Client: The target is a lasso peptide biosynthesis PqqD family chaperone from Paenibacillaceae: MSASNLLLTGFVSQCPGNIVSDMDGEKVMLSVQNGKYYNLGETGGRIWDLIGSSTPIAGILSALTAEYEVDHNECKENMLSFLNHLHHHQLITFSNAEGQ

The starting nanobody, numbered sequentially along its chain, is: DVQLVESGGGLVQPGGSLRLSCAASGYTISSSTMGWFRQAPGKEREFIGAIRPKFGMTYYADSEQGRFTISRDNSKNTLYLQMNSLRPEDTAVYYCAKGNFDAPLSDDVSDVAYWGQGTLVTVSS

Here is the predicted structure of the unmutated complex.
Amino acid sequence: MSASNLLLTGFVSQCPGNIVSDMDGEKVMLSVQNGKYYNLGETGGRIWDLIGSSTPIAGILSALTAEYEVDHNECKENMLSFLNHLHHHQLITFSNAEGQ
Amino acid sequence: DVQLVESGGGLVQPGGSLRLSCAASGYTISSSTMGWFRQAPGKEREFIGAIRPKFGMTYYADSEQGRFTISRDNSKNTLYLQMNSLRPEDTAVYYCAKGNFDAPLSDDVSDVAYWGQGTLVTVSS
């Protein structure tokens, strides 16, 4: 499957219109657009919280490595995979410039 | 780079057992939900079950009947599928799958971040 590769130099932001609930520390989201539920888990839920407004992807990585005892490259790979997943499902927007 | 390599497939008689392995590299398997899928000839890829990072909690597709057990060995960075009481309808290519962090896997294959190349299991007398 062909997928967009998000770059660390870019910005991401939540798409509006999704309903999010906390269920035992995990975030579960209803996408009205997709007609589907997404369980983001605990770590994905934390990433979701960080991108409530336009947020540099590199800043997300910095926040995760500061909060978790994890290898920097491993965290980066997992984070980018997760952001690409959200972008593929139209749950976030990507921009090359702040504020878009 | 994330890579998943399945092994342990082969020919087994009905009623037999087989243990599949999935060696992971490029990440620590305890940091991510991982699971197993299979694809029989002419059919869509079918979810079998998964293991969550938190407490190593396992869960299985509703259609699974207690014959398969998922486990992991964090020291070897390896995921396992123990298959017992095998039947001819279990013949399929079996795939290891990595999710996105601790988010669960399901029958929705778009939830899978990385796939292995698969290992063939043939159950035949």

Consultant: All structures and binding effects here come from computation rather than measurement.

Client: What do the binder mutations S32Y and N100M do in the first round?

Consultant: They are predicted to boost binding greatly. In CDR1, Ser32 has no stable partner, whereas Tyr32 packs against and hydrogen-bonds to the target's helical Glu74 and Asn78. In CDR3, Met100 gives up asparagine's hydrogen bond to target Ser81 but still rests on Phe82 and His85. Tyrosine's reach and methionine's nonpolar surface may both help. This variant becomes the template for further mutations.

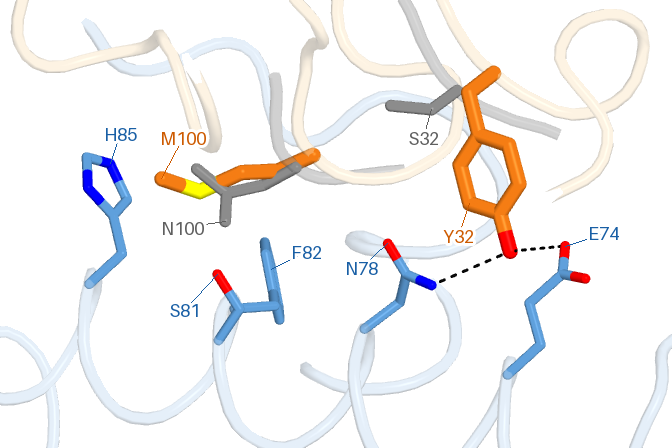
S32Y and N100M, with old side chains gray, new ones orange, and target Glu74, Asn78, Ser81, Phe82 and His85 blue. Here and below, any dashes link polar atoms that lie close in one sampled model; the text follows the consensus of the predictions, so the two can differ.

Client: What about Y32W with S110M?

Consultant: Predicted affinity decreases, so the template stays. Trp32 keeps a hydrogen bond to target Glu74 but loses tyrosine's packing and its bond to Asn78. In CDR3, Met110 trades serine's hydrogen bond to target Lys36 for a glancing contact with His85. Either lost hydroxyl could matter.

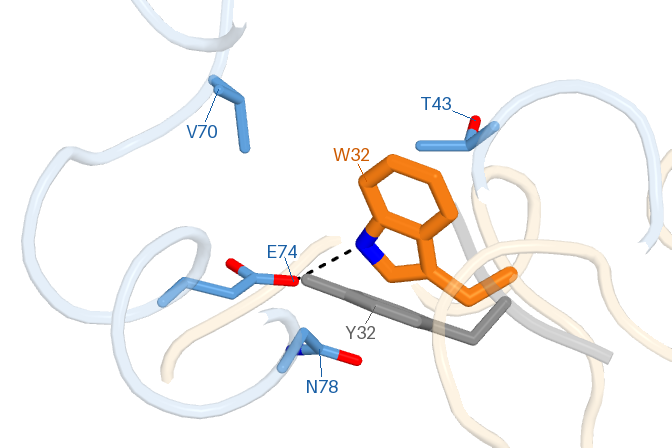
Y32W beside target Glu74 and Asn78.

Client: And M100S with D102N?

Consultant: The pair is predicted to be strongly deleterious, and the complex cannot be modelled reliably. In the template, Met100 covers target Phe82 and His85, while CDR3's Asp102 hydrogen-bonds to the backbone of target Glu42 and Thr43. Serine offers less packing surface, and neutral asparagine may suit those backbone amides less well.

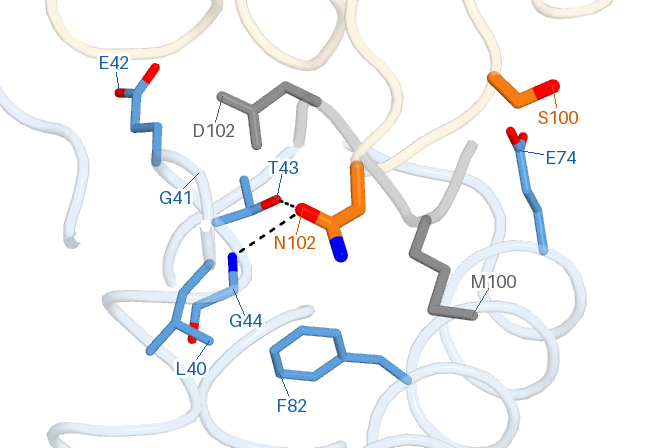
M100S and D102N with target Glu42, Thr43 and Phe82.

Client: How do T28R and Y32R fare in CDR1?

Consultant: Predicted affinity decreases sharply, leaving the binder's placement uncertain. Thr28 only grazes target Glu74, but Tyr32 fits against both Glu74 and Asn78. Arginine might seem suited to a nearby glutamate, yet positive charge apparently cannot make up for the tyrosine's fit.

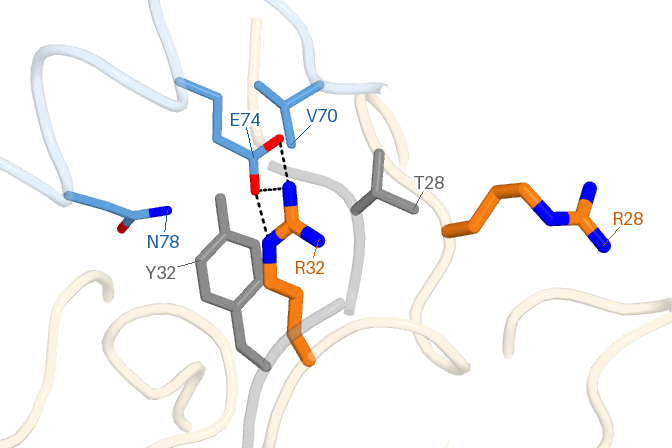
T28R and Y32R near target Val70, Glu74 and Asn78.

Client: What happens with Y27F and F101D?

Consultant: They are predicted to diminish binding greatly, and no dependable structure emerges. The template's Phe101, in CDR3, nestles among target helix residues Thr43, Ile47, Asn78, Met79 and Phe82. Burying a charge in that largely nonpolar pocket is probably costly. CDR1's Tyr27, which lies against target Glu74, loses only its hydroxyl, though its share is unresolved.

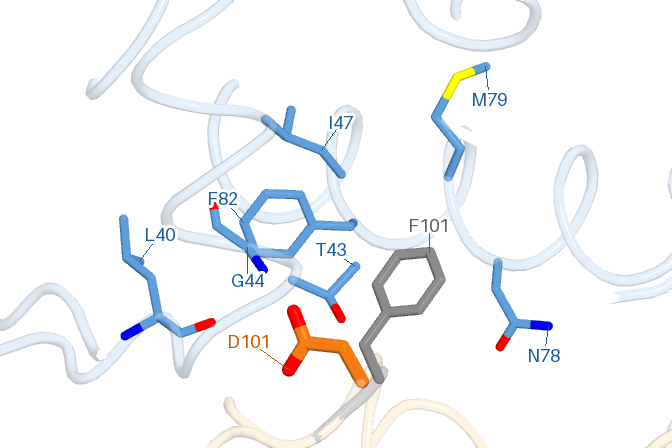
F101D laid onto the template's pose, amid target Thr43, Ile47, Met79 and Phe82.

Client: And the round with F101P and A103E?

Consultant: It is predicted to be highly deleterious, with no trustworthy binding arrangement. Proline takes the aromatic ring out of the pocket and constrains CDR3's backbone. Glutamate puts a long, charged side chain where the binder's small Ala103 meets Leu40 on a target strand. Either could spoil the fit.

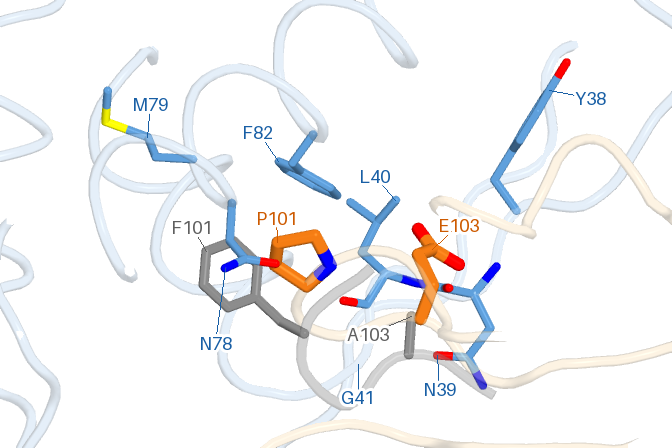
F101P and A103E superimposed on the template's pose, near target Leu40, Met79 and Phe82.

Client: What do R52N and D111T do?

Consultant: They are predicted to diminish binding. CDR2's Arg52 forms a salt bridge with target Glu26, which the shorter, neutral asparagine loses. CDR3 position 111 brushes target His85 either way, and binder Tyr114 loses a hydrogen bond to target Glu77. The missing salt bridge is a plausible cause, but it is not isolated.

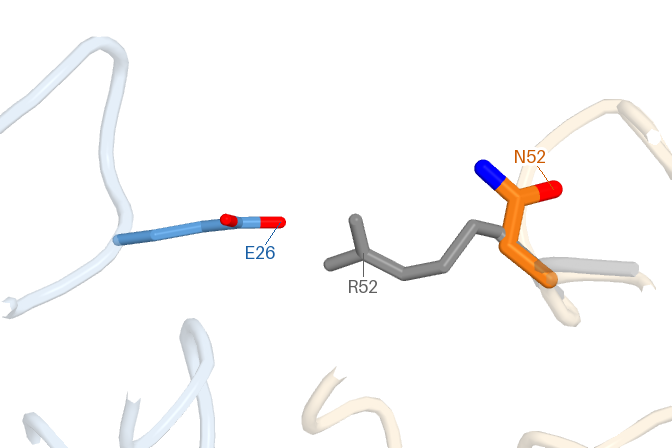
R52N beside target Glu26.

Client: How about A103D with D111P?

Consultant: Predicted affinity decreases steeply, and the new contacts are uncertain. Aspartate brings charge to the spot where Ala103 touches the target's nonpolar Leu40, probably a poor match. Binder Asp111 has little contact with target His85, but proline there could distort CDR3.

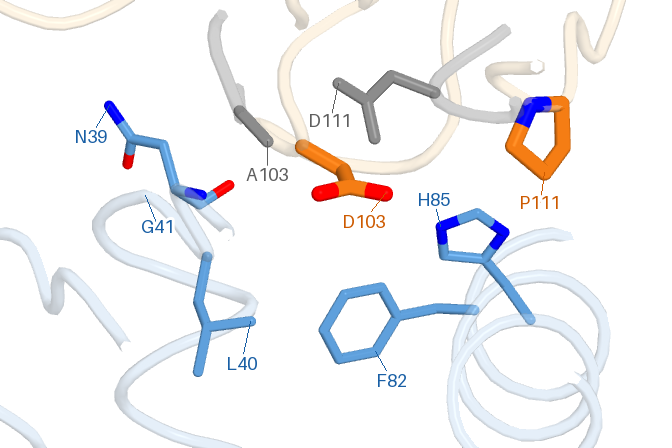
A103D and D111P with target Leu40 and His85.

Client: What comes of S31R and A113D?

Consultant: Predicted affinity increases. CDR1's Ser31 has no lasting contact in the template, while Arg31 reaches a target loop, hydrogen-bonding to the Glu69 backbone and leaning on Val70. In CDR3, Asp113 turns alanine's faint contact with target Ser81 into a hydrogen bond. Elsewhere, binder Ser110 gains a bond to target His89, and binder Tyr114 loses its bond to Glu77. Either mutation may contribute, and both enter the template.

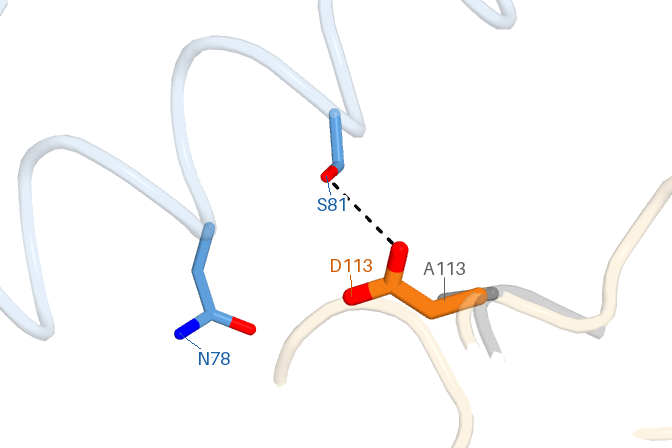
A113D near target Asn78 and Ser81.

Client: And R31S with D111N?

Consultant: They are predicted to diminish binding severely, with no reliable placement. Serine presumably cannot match Arg31's reach to target Glu69 and Val70, and asparagine may weaken the hydrogen bond Asp111 now makes to target His85. Earlier designs accommodate Ser31, so that reversal alone may not explain so large a drop.

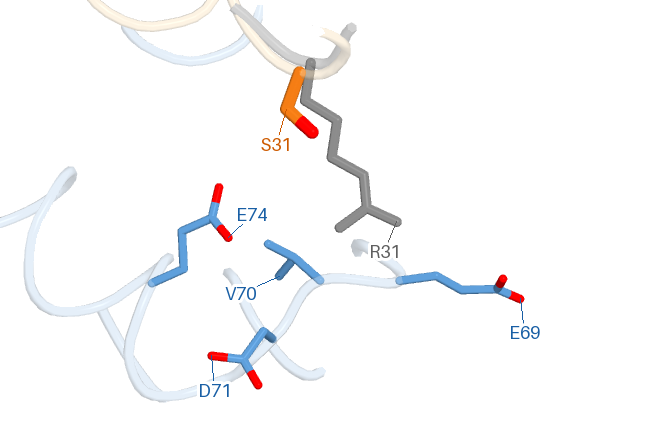
R31S beside target Glu69 and Val70.

Client: What is the effect of F101G and V109I?

Consultant: Predicted affinity decreases greatly. Gly101 merely skims target Asn78, giving up the ring's packing against Thr43, Ile47, Met79 and Phe82. CDR3 position 109 has no consistent target contact as valine or isoleucine, so the vacated pocket is the likelier explanation.

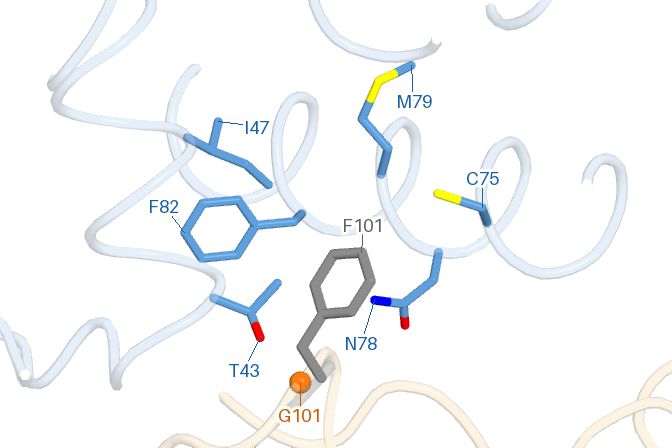
F101G among target Thr43, Ile47, Asn78, Met79 and Phe82.

Client: How does Y27D with F101N compare?

Consultant: It is predicted to be strongly deleterious, and the binding geometry is unresolved. Asparagine is probably too small and polar to replace Phe101. Asp27 also puts a negative charge where tyrosine lies against target Glu74, which could add repulsion.

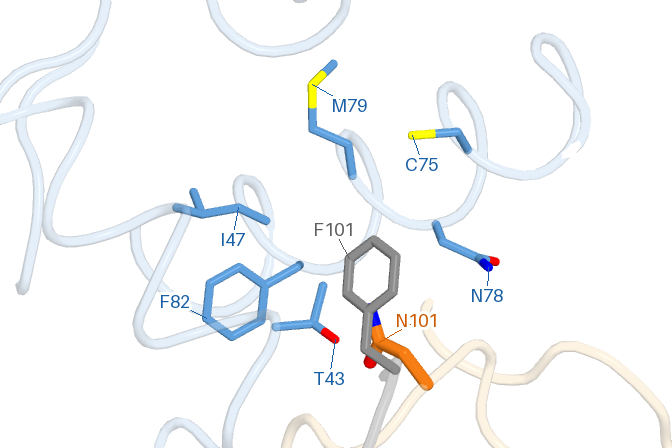
F101N with target Ile47, Met79 and Phe82.

Client: What about K98R and D113G in CDR3?

Consultant: Predicted affinity decreases sharply, without a credible model of the complex. The template's Lys98 and Asp113 hydrogen-bond to Asn78 and Ser81, respectively, on a target helix. Arginine preserves the charge but may be too bulky, while glycine removes the bonding side chain and may loosen the loop.

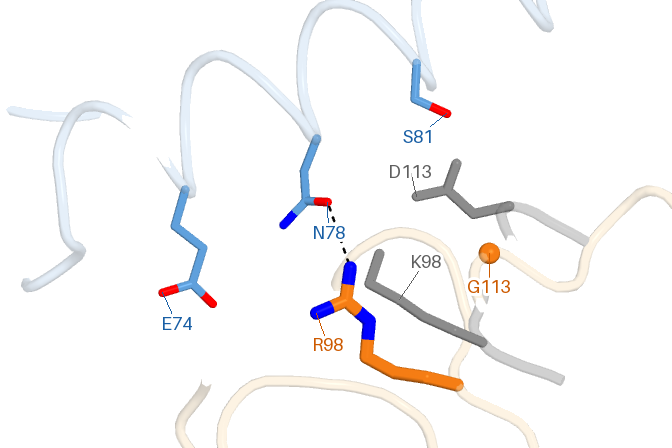
K98R and D113G near target Asn78 and Ser81.

Client: And K98N with D102K?

Consultant: These are predicted to diminish binding greatly, and their contacts cannot be assigned. Asn98 may fall short of target Asn78. Lys102 might look attractive near target Glu26 and Glu42, but its side chain cannot accept the backbone hydrogen bonds that Asp102 does.

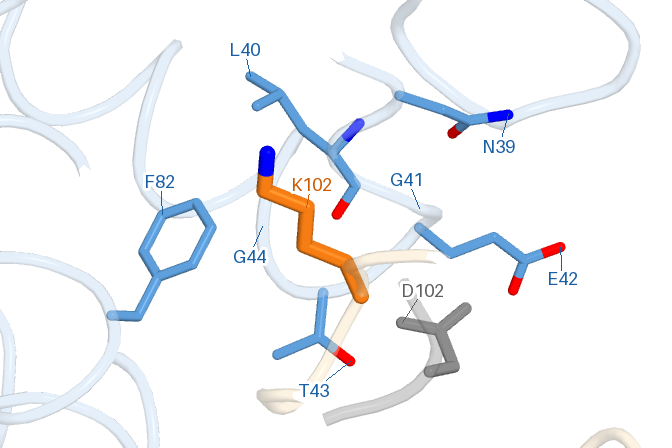
D102K placed on the template's pose, by target Gly41, Glu42 and Thr43.

Client: How does the round with D108T and S110E go?

Consultant: It is predicted to be deleterious. In CDR3, Thr108 loses aspartate's packing and salt bridge with target Lys36. Glu110 makes its own bridge to Lys36 and rests against His89 instead of hydrogen-bonding to it, while binder Asp102 gains a bond to target Thr43. The relocated bridge apparently does not repay the losses.

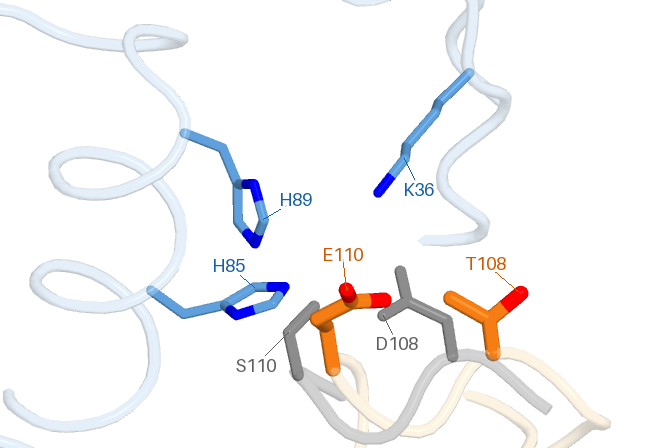
D108T and S110E with target Lys36, His85 and His89.

Client: What happens with R52N and D102L?

Consultant: Predicted affinity decreases steeply, with no dependable pose. Arg52's bridge to target Glu26 is removed, and leucine's side chain cannot hydrogen-bond to the target backbone at Glu42 and Thr43. The earlier R52N round suffers less, which points toward Asp102, although its template and companion mutation differ.

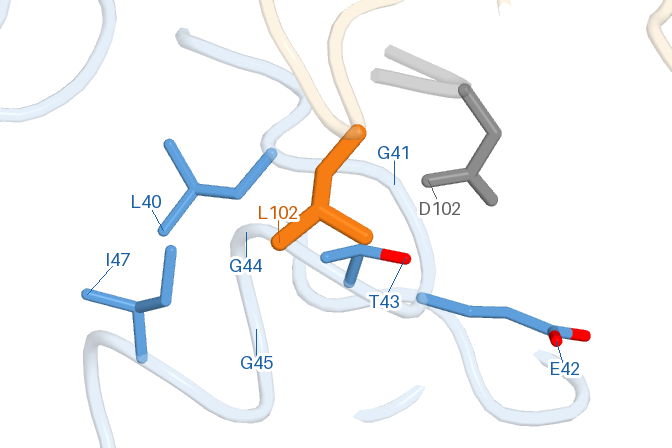
D102L overlaid on the template's pose, near target Gly41, Glu42 and Thr43.

Client: And T28R with D113F?

Consultant: They are predicted to diminish binding. Arg28 loses threonine's light touch on target Glu74 and finds no stable partner. Phe113 lies against target Ser81 but cannot keep aspartate's hydrogen bond, suggesting that a polar group suits this spot better. Binder Asp102 gains a bond to target Thr43, evidently without offsetting the loss.

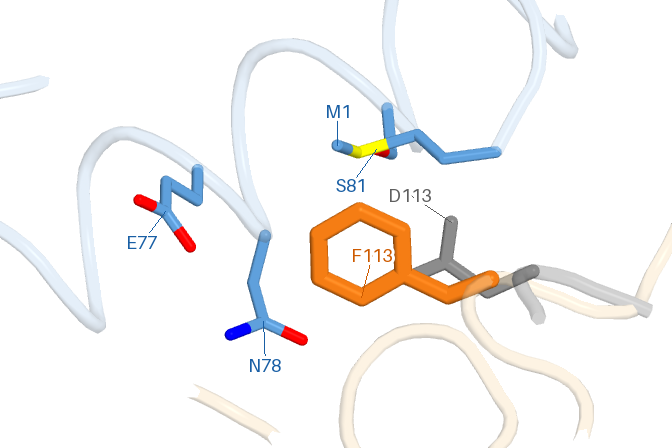
D113F beside target Glu77, Asn78 and Ser81.

Client: What do F55G and M100Y do?

Consultant: They are predicted to be highly beneficial, and both join the template. Tyr100 keeps methionine's packing against target Phe82 and His85 and extends it to Ser81, plausibly because a broad ring covers this helix face better. Binder Asp102 gains a hydrogen bond to target Thr43, and Ser110 switches its bonding from target His85 and His89 to Lys36. CDR2 position 55 has no persistent contact before or after, though glycine could act indirectly.

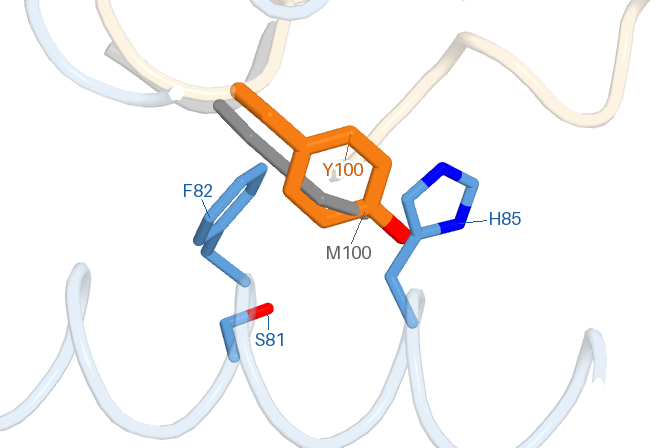
M100Y with target Ser81, Phe82 and His85.

Client: Which design ranks highest overall?

Consultant: That one, carrying S31R, S32Y, F55G, N100Y and A113D, with predicted affinity far above the start: DVQLVESGGGLVQPGGSLRLSCAASGYTISRYTMGWFRQAPGKEREFIGAIRPKGGMTYYADSEQGRFTISRDNSKNTLYLQMNSLRPEDTAVYYCAKGYFDAPLSDDVSDVDYWGQGTLVTVSS

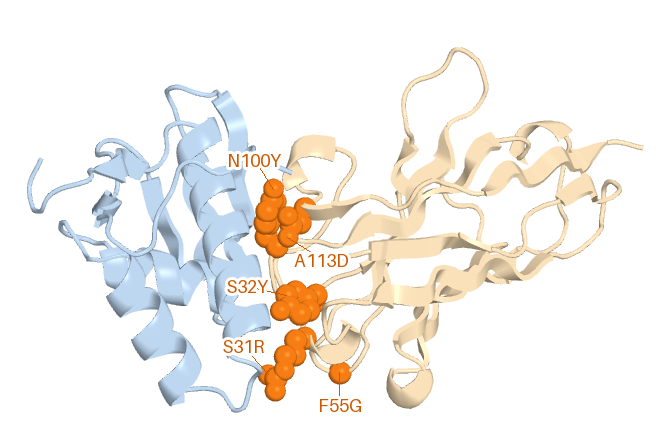
The whole final complex, with the target pale blue, the binder pale orange and side chains that differ from the start as orange spheres.

Client: So what does this target want from a binder?

Consultant: The predictions favor a CDR3 with Phe101 filling the nonpolar pocket, a broad side chain such as Tyr100 over target Phe82 and His85, Asp102 bonding to the target backbone despite nearby acids, and a small Ala103 against target Leu40. In CDR1, they favor Tyr32 against target Glu74 and Asn78, and a long Arg31 reaching the Glu69 loop.

Around that core, they favor salt bridges from binder Arg52 and Asp108 to target Glu26 and Lys36, and hydrogen bonds from binder Lys98 and Asp113 to target Asn78 and Ser81. They disfavor small or polar residues at binder position 101, losing the carboxylate at 102, acids at 103, and tryptophan or arginine at 32. Because the mutations come in pairs, each single-position preference remains an inference.